Researcher: The target is a HIT domain-containing protein from Bacillota.

Target sequence: MCIFCQIIQKEIPGQVIYEDEQVLAILDISQVTKGHTLVMPKKHTADLVDCDEEIYQHVMKVVKKLSAHILEKTGAAGLNVLSNIHEAAGQTVEHFHVHLIPRYDENDAVEFTFHESSKQNLQEVADNIRMNTL

Starting binder sequence: MSEELKKGMEKLKENYPEVREQVEKVESGKLSMEELLDTIQEINVLVHKADRKAGKKPKIGPFKLEGIFYLMLWDHVQRKKEAAQ

Predicted starting complex, target first:
């Protein structure tokens, strides 16, 4: 049983922003910006890729509605919506969750830094990745 | 205390001398849940302030820092369950 499962079961405290039968949304403990929120399914699933389609769809419906609501209530100038898949992308708790991170100005606590990148052959990359069916 | 949490607490103390006292309070195992949550918020504020003052890439990434905080909460709950026998 992971840490988020214990928050869902109310064994670990969390500040609830929204809750229904399938989804819990809480304030993130770190508040990297004011109003930083986590949205997650109550059923344990490791990440976005692992998540059942029906549950994923409900989570994202809540994400959409909460994003608009948080923007209005916080007065934030923008919002990042992100979910980390695996440790390499920054996942630390292996329970599917979506971060909603309000942004207030260019000088807030959040900075996305891109280091050195390499030139790519776009045709070759596209040919390798192309998905022909859903 | 898990090995992952021990490493996280050492990384905090090594990279942010400003939070050493607060981290040691957490390590003591003597905080109530309310006191732990307050201490976590103090660590968070001090880390962000130190990073902002340095003007460089954070020494501990924000998702890693978040993970350390949730491990502190997990450890606290497990300790309370064990003490209740």
């Amino acid at each position: 049983m992971c840490i988020f499962c214990q928050i869902i079961q109310k064994e670990i405290p969390g500040q609830v922003i929204y809750e229904d039968e399938q989804v819990l949304a809480i304030l993130d403990i770190s508040q990297v910006t004011k109003g930083h929120t986590l949205v997650m399914p109550k059923k344990h699933t490791a990440d976005l890729v692992d998540c059942d389609e029906e549950i994923y769809q409900h989570v994202m419906k809540v994400v959409k509605k909460l994003s608009a609501h948080i923007l209005e209530k916080t007065g934030a100038a923008g919002l990042n919506v992100l979910s980390n898949i695996h440790e390499a992308a920054g996942q630390t708790v292996e329970h599917f969750h979506v971060h909603l991170i309000p942004r207030y100005d260019e000088n807030d606590a959040v900075e996305f830094t891109f280091h050195e990148s390499s030139k790519q052959n776009l045709q070759e990359v596209a040919d390798n990745i192309r998905m022909n069916t859903l | 205390m898990s090995e992952e949490l021990k490493k996280g607490m050492e990384k905090l103390k090594e990279n942010y001398p400003e939070v050493r006292e607060q981290v040691e309070k957490v390590e003591s195992g003597k905080l109530s849940m309310e006191e732990l949550l307050d201490t976590i918020q103090e660590i968070n504020v001090l880390v962000h302030k130190a990073d902002r003052k340095a003007g460089k890439k954070p020494k501990i990434g924000p998702f890693k820092l978040e993970g350390i905080f949730y491990l502190m909460l997990w450890d606290h709950v497990q300790r309370k369950k064990e003490a209740a026998q």

Modeller: Every structure and binding outcome here is computed, and none is measured.

Researcher: True or false: with G67K, the binder is predicted to bind less well than the starting design.

Modeller: False; it is predicted to bind better. G67, in the binder's fourth helix, only grazes the target's loop residue T92. Lysine lies against target T92 and V93 and hydrogen-bonds to the T92 backbone, so its reach probably secures that loop. Nearby, binder L71 gains contact with target I3, while binder Y70 loses its hydrogen bond to target D28. This variant becomes the parent, the design that further substitutions are made on.

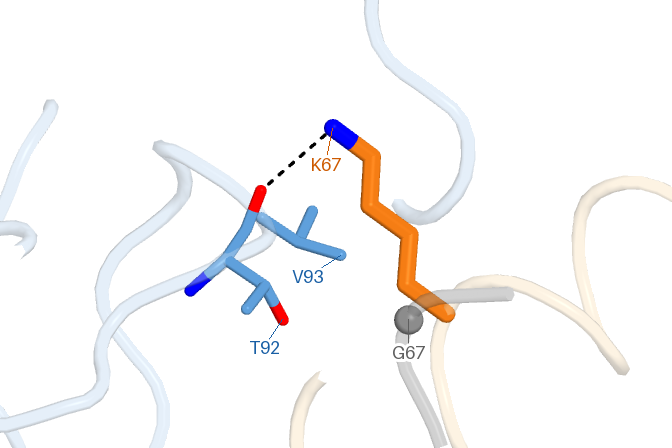
G67K beside target T92 and V93, with the old side chain in gray, the new one in orange and target residues in blue. Dashes in these pictures mark polar contacts in a single prediction; only those that persist from model to model count as bonds in the text.

Researcher: What is the predicted effect of F63L on binding?

Modeller: Negative, and strongly so. The ring of binder F63, also in the fourth helix, nestles among target L82, N84, G90 and H99. Leucine keeps the backbone hydrogen bond to target T92 but loses that packing. Being greasy is apparently not enough without the broad, flat ring.

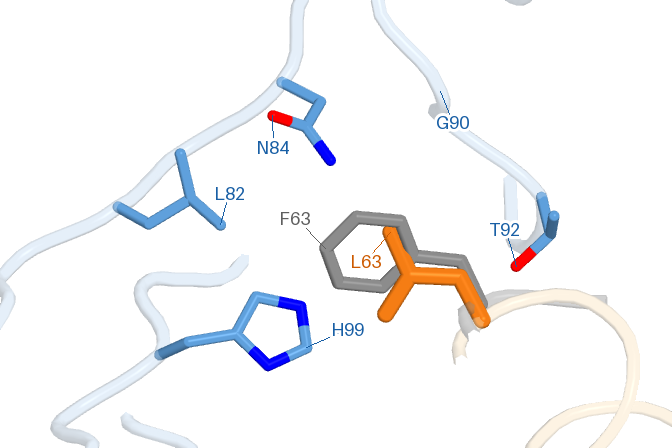
F63L with target L82, N84, G90, T92 and H99.

Researcher: Is the F63Y variant expected to be a poorer binder than the parent?

Modeller: Yes, poorer, though by less than with leucine. Tyrosine still meets target N84, G90 and H99, but loses L82. Its polar hydroxyl may fit badly near that hydrophobic side chain. Phenylalanine stays.

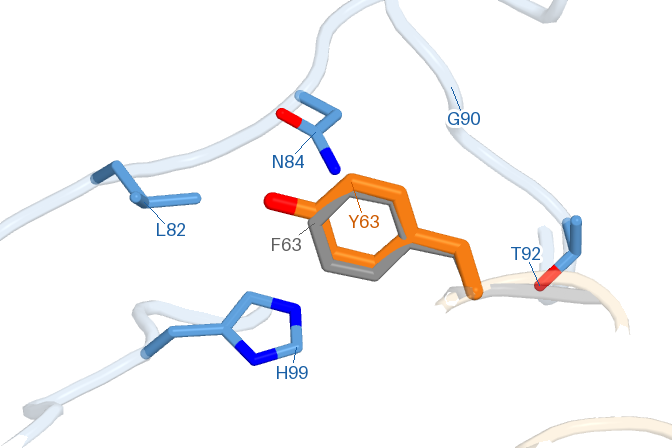
F63Y with target L82, N84, G90, T92 and H99.

Researcher: True or false: Q22K weakens predicted binding.

Modeller: False; it is predicted to bind about as well. Position 22 is in the binder's second helix, where neither glutamine nor lysine makes lasting contact with the target. The parent keeps Q22.

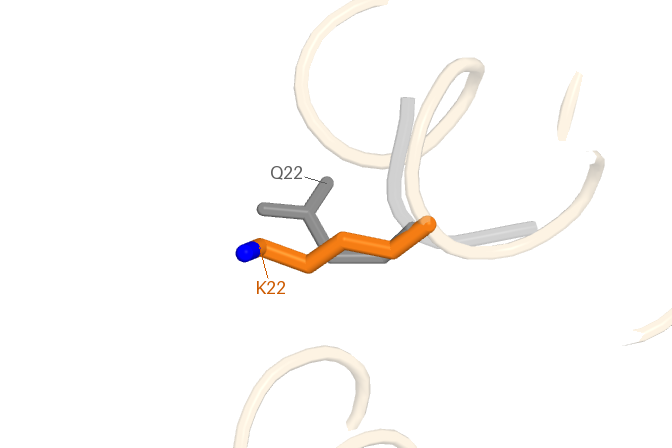
Q22K, with no target residue near enough to be drawn.

Researcher: How would you sum up the predicted effect of F63N/L71W?

Modeller: Strongly negative. Asparagine at binder position 63 hydrogen-bonds to the backbone of target G90 but gives up L82, N84 and H99. Tryptophan at 71 only brushes target I3, which leucine sits against. Losing the F63 ring could explain much of this, given F63L, but the two substitutions are not separated here. Neither is kept.

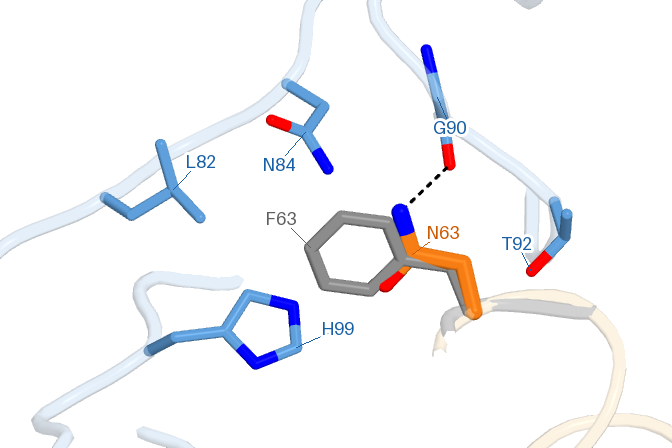
F63N with target L82, N84, G90, T92 and H99.

Researcher: Does M33L make a poorer binder in the predictions?

Modeller: No, a better one. Methionine and leucine both rest on the target's loop residue P13, from the binder's third helix. Binder L73 now reaches P13 too, while binder H48 loses target V32. The less flexible leucine may seat both helices more snugly around the proline, though the contacts change too little to be sure. M33L joins G67K in the parent.

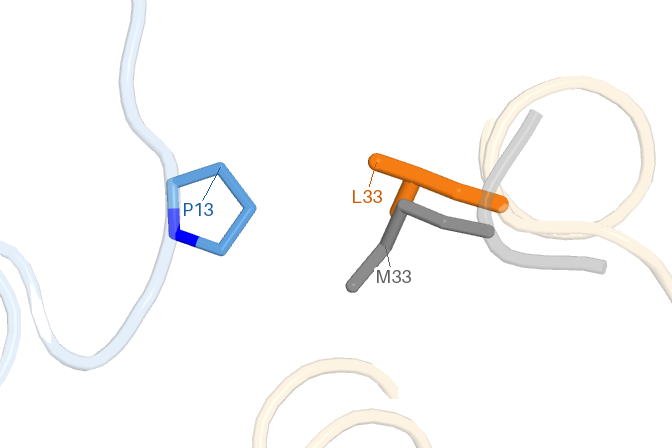
M33L beside target P13.

Researcher: True or false: with Q41M/E66D, the binder is no longer expected to match the parent.

Modeller: True, its predicted binding is far weaker. Binder position 41 only skims target I29 with either residue. Binder E66, in the fourth helix, lies against target D28 despite their shared negative charge. The shorter aspartate keeps the like charge, loses the packing and hydrogen-bonds to target S30. Binder L37, K67 and Y70 also lose target I29, I3 and L38, respectively. The shortening may unsettle the interface, but Q41M could contribute. Both are dropped.

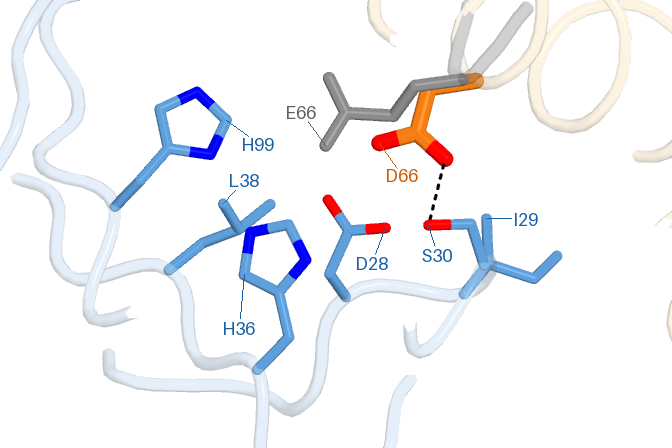
E66D with target D28, I29, S30, H36, L38 and H99.

Researcher: And E66S?

Modeller: Negative, with a large predicted loss. Serine removes the like-charge pairing and even hydrogen-bonds to target D28, which sounds favorable. Yet the packing on D28 goes, binder L37 and Y70 again lose target I29 and L38, and binder L73 leaves target P13. Glutamate's reach seems to matter more than the apparent repulsion, so it stays.

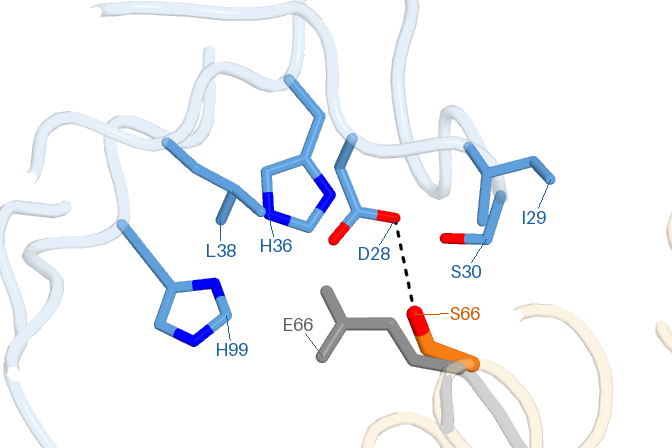
E66S with target D28, I29, S30, H36, L38 and H99.

Researcher: Is the Q22R variant predicted to be a poorer binder?

Modeller: No, roughly an equivalent one. Like glutamine and lysine, arginine at this binder position finds no stable partner on the target. The parent is unchanged.

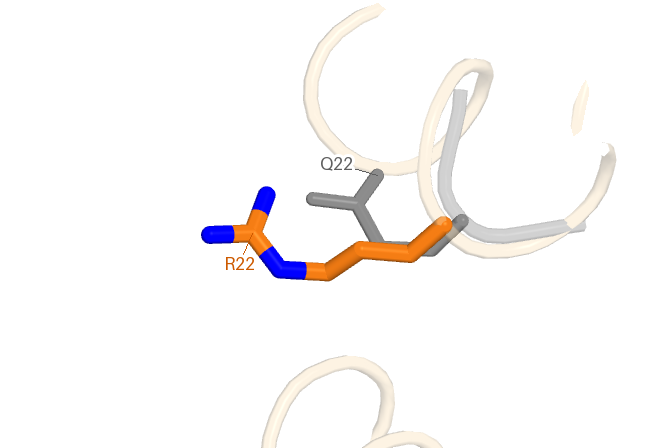
Q22R, with no target residue close enough to show.

Researcher: True or false: W74L lowers the predicted affinity.

Modeller: False; it stays about level. Binder W74, in the fourth helix, touches target Q6 and I12, and leucine keeps only I12. Elsewhere, binder Q41 gains a hydrogen bond to the backbone of target S30, and binder K67 loses target I3. The big ring looks dispensable, but with no clear gain the parent keeps it.

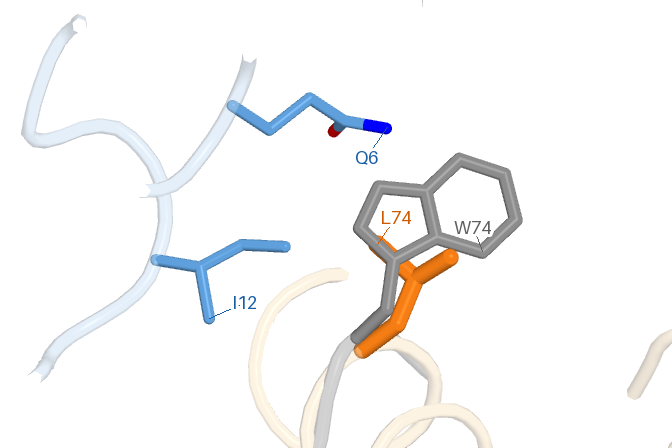
W74L beside target Q6 and I12.

Researcher: What does F69N do to predicted binding?

Modeller: Its effect is strongly negative. Binder F69, in the fourth helix, covers the target's loop residues I29 and S30, which the small, polar asparagine hardly reaches. Binder N44 and Y70 also lose their hydrogen bonds to that loop's backbone, and new contacts from binder Q41 and H48 do not compensate. The ring probably holds its neighbors in place against the loop, and it is retained.

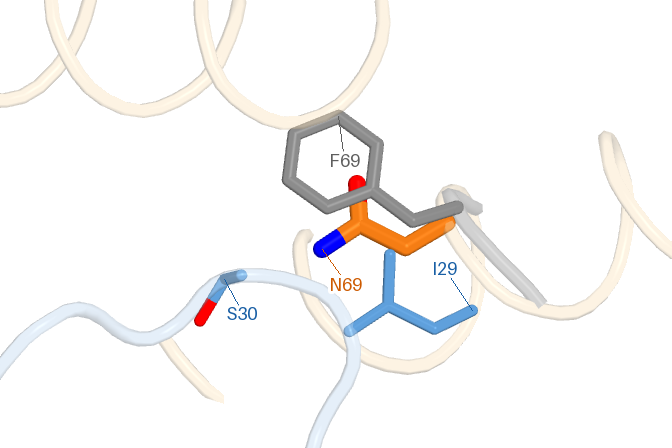
F69N beside target I29 and S30.

Researcher: Is K64M modelled as a poorer binder than the parent?

Modeller: No, a comparable one. Binder K64, in the fourth helix, scarcely meets target T92, whereas methionine settles against it. An added contact need not bring a predicted gain, and K64 stays.

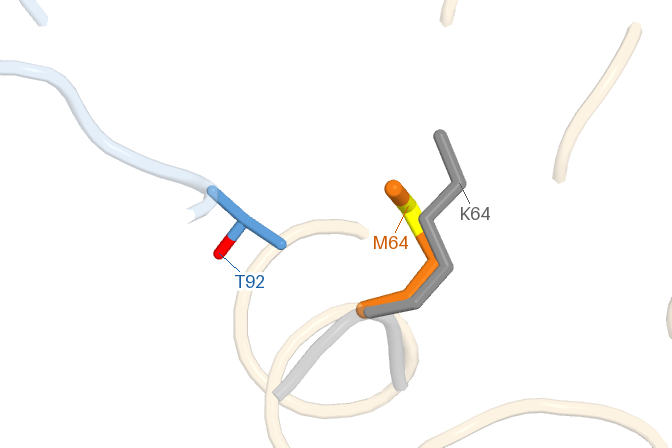
K64M beside target T92.

Researcher: True or false: Y70G is predicted to bind less well than the parent.

Modeller: True, far less well. Binder Y70 sits in a hydrophobic patch formed by target I3, F4, I7, I29 and L38, and hydrogen-bonds to the I29 backbone. Glycine has no side chain to fill that space and can also loosen a helix. Its placement is too uncertain to describe new contacts, but losing an anchor is the likely explanation. Tyrosine stays.

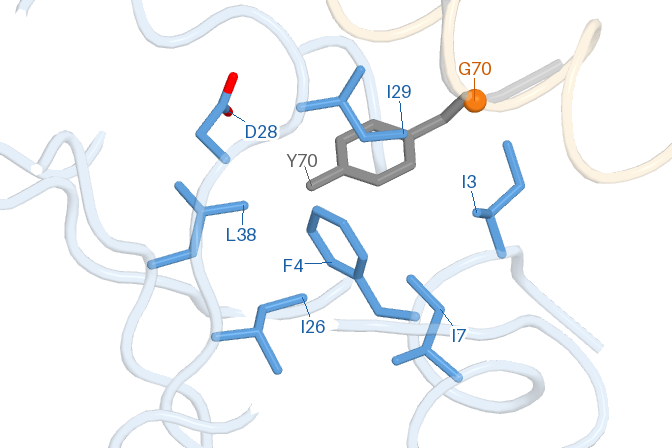
Y70G with target I3, F4, I7, I26, D28, I29 and L38.

Researcher: What is the expected effect of V45A/W74V?

Modeller: Positive. Binder position 45, in the third helix, has no lasting target contact before or after. At 74, valine trades tryptophan's contacts with target Q6 and I12 for one with target I3. Binder F69 loses target I29, and binder K81 loses its salt bridge to target E11, so the contacts do not readily explain the gain. Valine may fit I3 neatly, or alanine may favor its own helix, but neither can be credited alone. Both enter the parent.

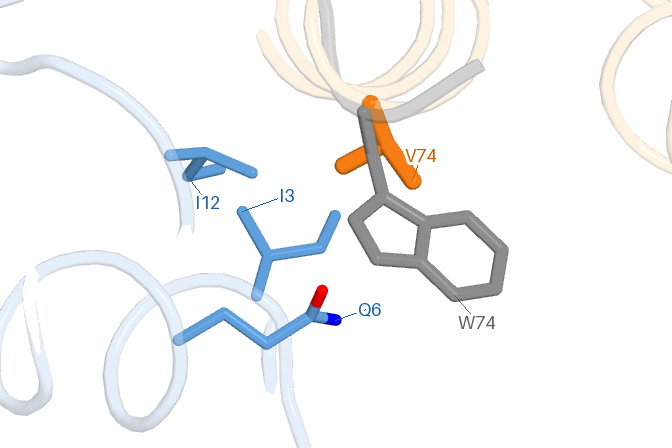
W74V with target I3, Q6 and I12.

Researcher: Is the K67G/V74Y variant a poorer binder in the predictions?

Modeller: Yes, much poorer. Glycine at binder position 67 gives up the packing on target I3, T92 and V93 and the hydrogen bond to T92. Tyrosine at 74 keeps target I3 and adds Q6, and binder Y70 regains its hydrogen bond to target D28. Undoing the helpful G67K is a plausible cause, though tyrosine may share the blame. The parent stands.

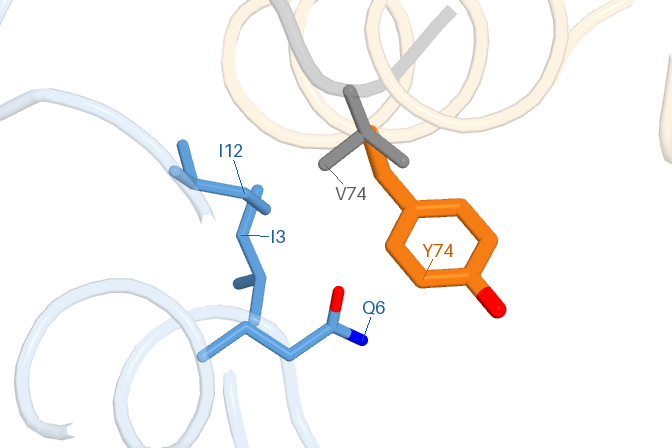
V74Y with target I3, Q6 and I12.

Researcher: True or false: L37F/V74L reduces predicted binding.

Modeller: True, it binds less well in the predictions. In the binder's third helix, phenylalanine at 37 leans on target I29 just as leucine does. Leucine at 74 only grazes target I3, Q6 and I12, without valine's firm contact on I3. That looser fit or the extra bulk at 37 could be responsible. Neither is carried forward.

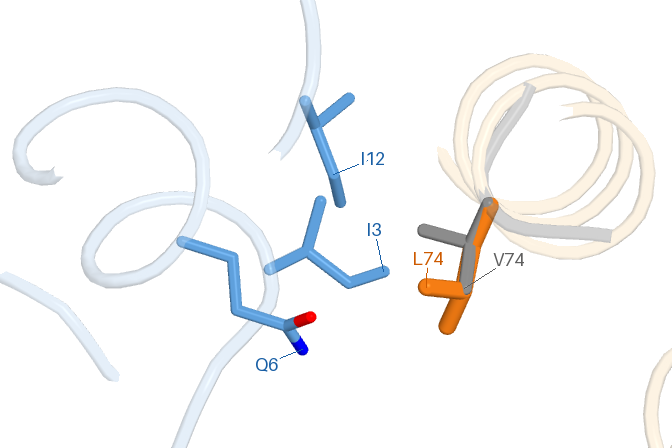
V74L with target I3, Q6 and I12.

Researcher: What is the predicted effect of E66L/L73I, briefly?

Modeller: Very negative. Leucine at binder position 66 still lies against target D28, without the like charge. Isoleucine at 73 keeps target P13 and I29 and adds I12. However, binder L37 and Y70 lose target I29 and L38, as with the other replacements of E66. That hints that touching D28 is insufficient and that glutamate's length and carboxylate both matter, though L73I may also hurt. Both are discarded.

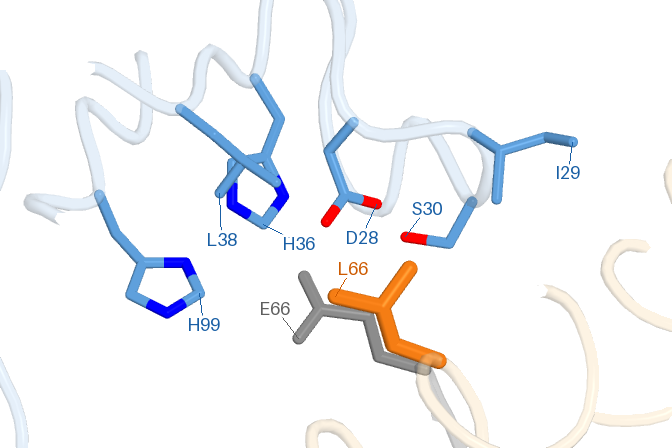
E66L with target D28, I29, S30, H36, L38 and H99.

Researcher: On the present parent, is F63L predicted to be a poorer binder?

Modeller: Yes, far poorer. Leucine retains target G90 and the backbone hydrogen bond to T92, but loses L82, N84 and H99. The substitutions gained since the earlier F63L variant do not appear to make the ring expendable, so F63 stays.

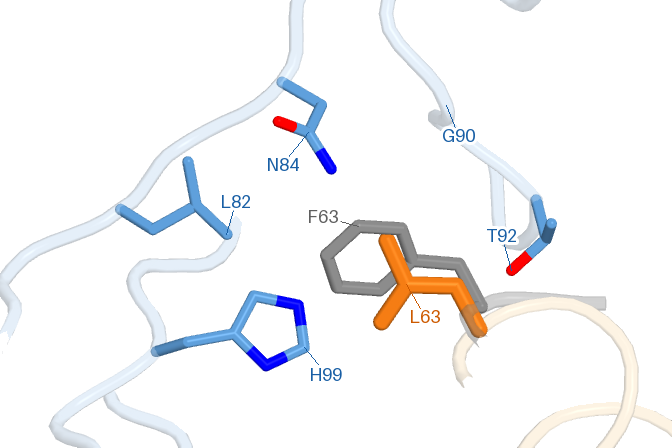
F63L on the updated parent, with target L82, N84, G90, T92 and H99.

Researcher: Which design comes out best overall?

Modeller: The one carrying M33L/V45A/G67K/W74V. It is predicted to bind far better than the starting design, with a confidently modelled interface.

Its sequence: MSEELKKGMEKLKENYPEVREQVEKVESGKLSLEELLDTIQEINALVHKADRKAGKKPKIGPFKLEKIFYLMLVDHVQRKKEAAQ

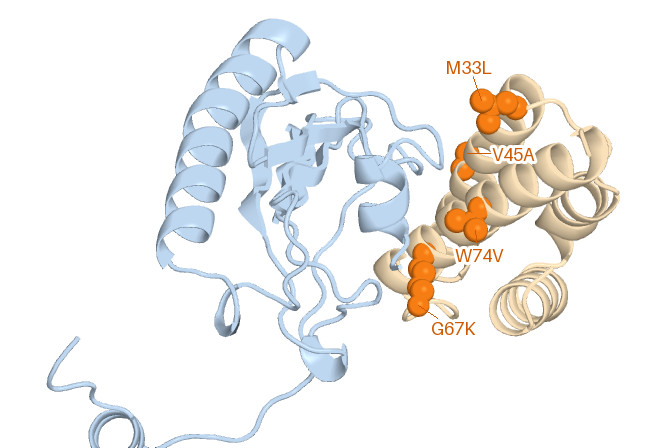
The final complex, with the target in pale blue, the binder in pale orange and the side chains that differ from the start as orange spheres.

Researcher: What does this target want from a binder?

Modeller: The predictions favor an interface carried by aromatic side chains on the binder's fourth helix: F63 against target L82, N84, G90 and H99, Y70 in the hydrophobic patch around target I3 and I29, and F69 over target S30. Between them, they favor lysine at 67 to reach the target's T92 loop, and glutamate at 66 despite the neighboring target D28.

Around that core, they favor modest hydrophobic side chains: binder L33 and L73 on target P13, L37 and I40 on target I29, and L71 and V74 on target I3, although V74's support comes paired with A45. Binder N44 and R52 add hydrogen bonds to the backbone of target S30 and D108, but no variant tests them. The substitutions tried at binder positions 22 and 64 make little difference.

The predictions argue against shrinking the aromatic anchors, adding a hydroxyl at 63, returning 67 to glycine, or replacing E66 just to relieve its charge. At 63 and 66, a new hydrogen bond does not make up for lost packing.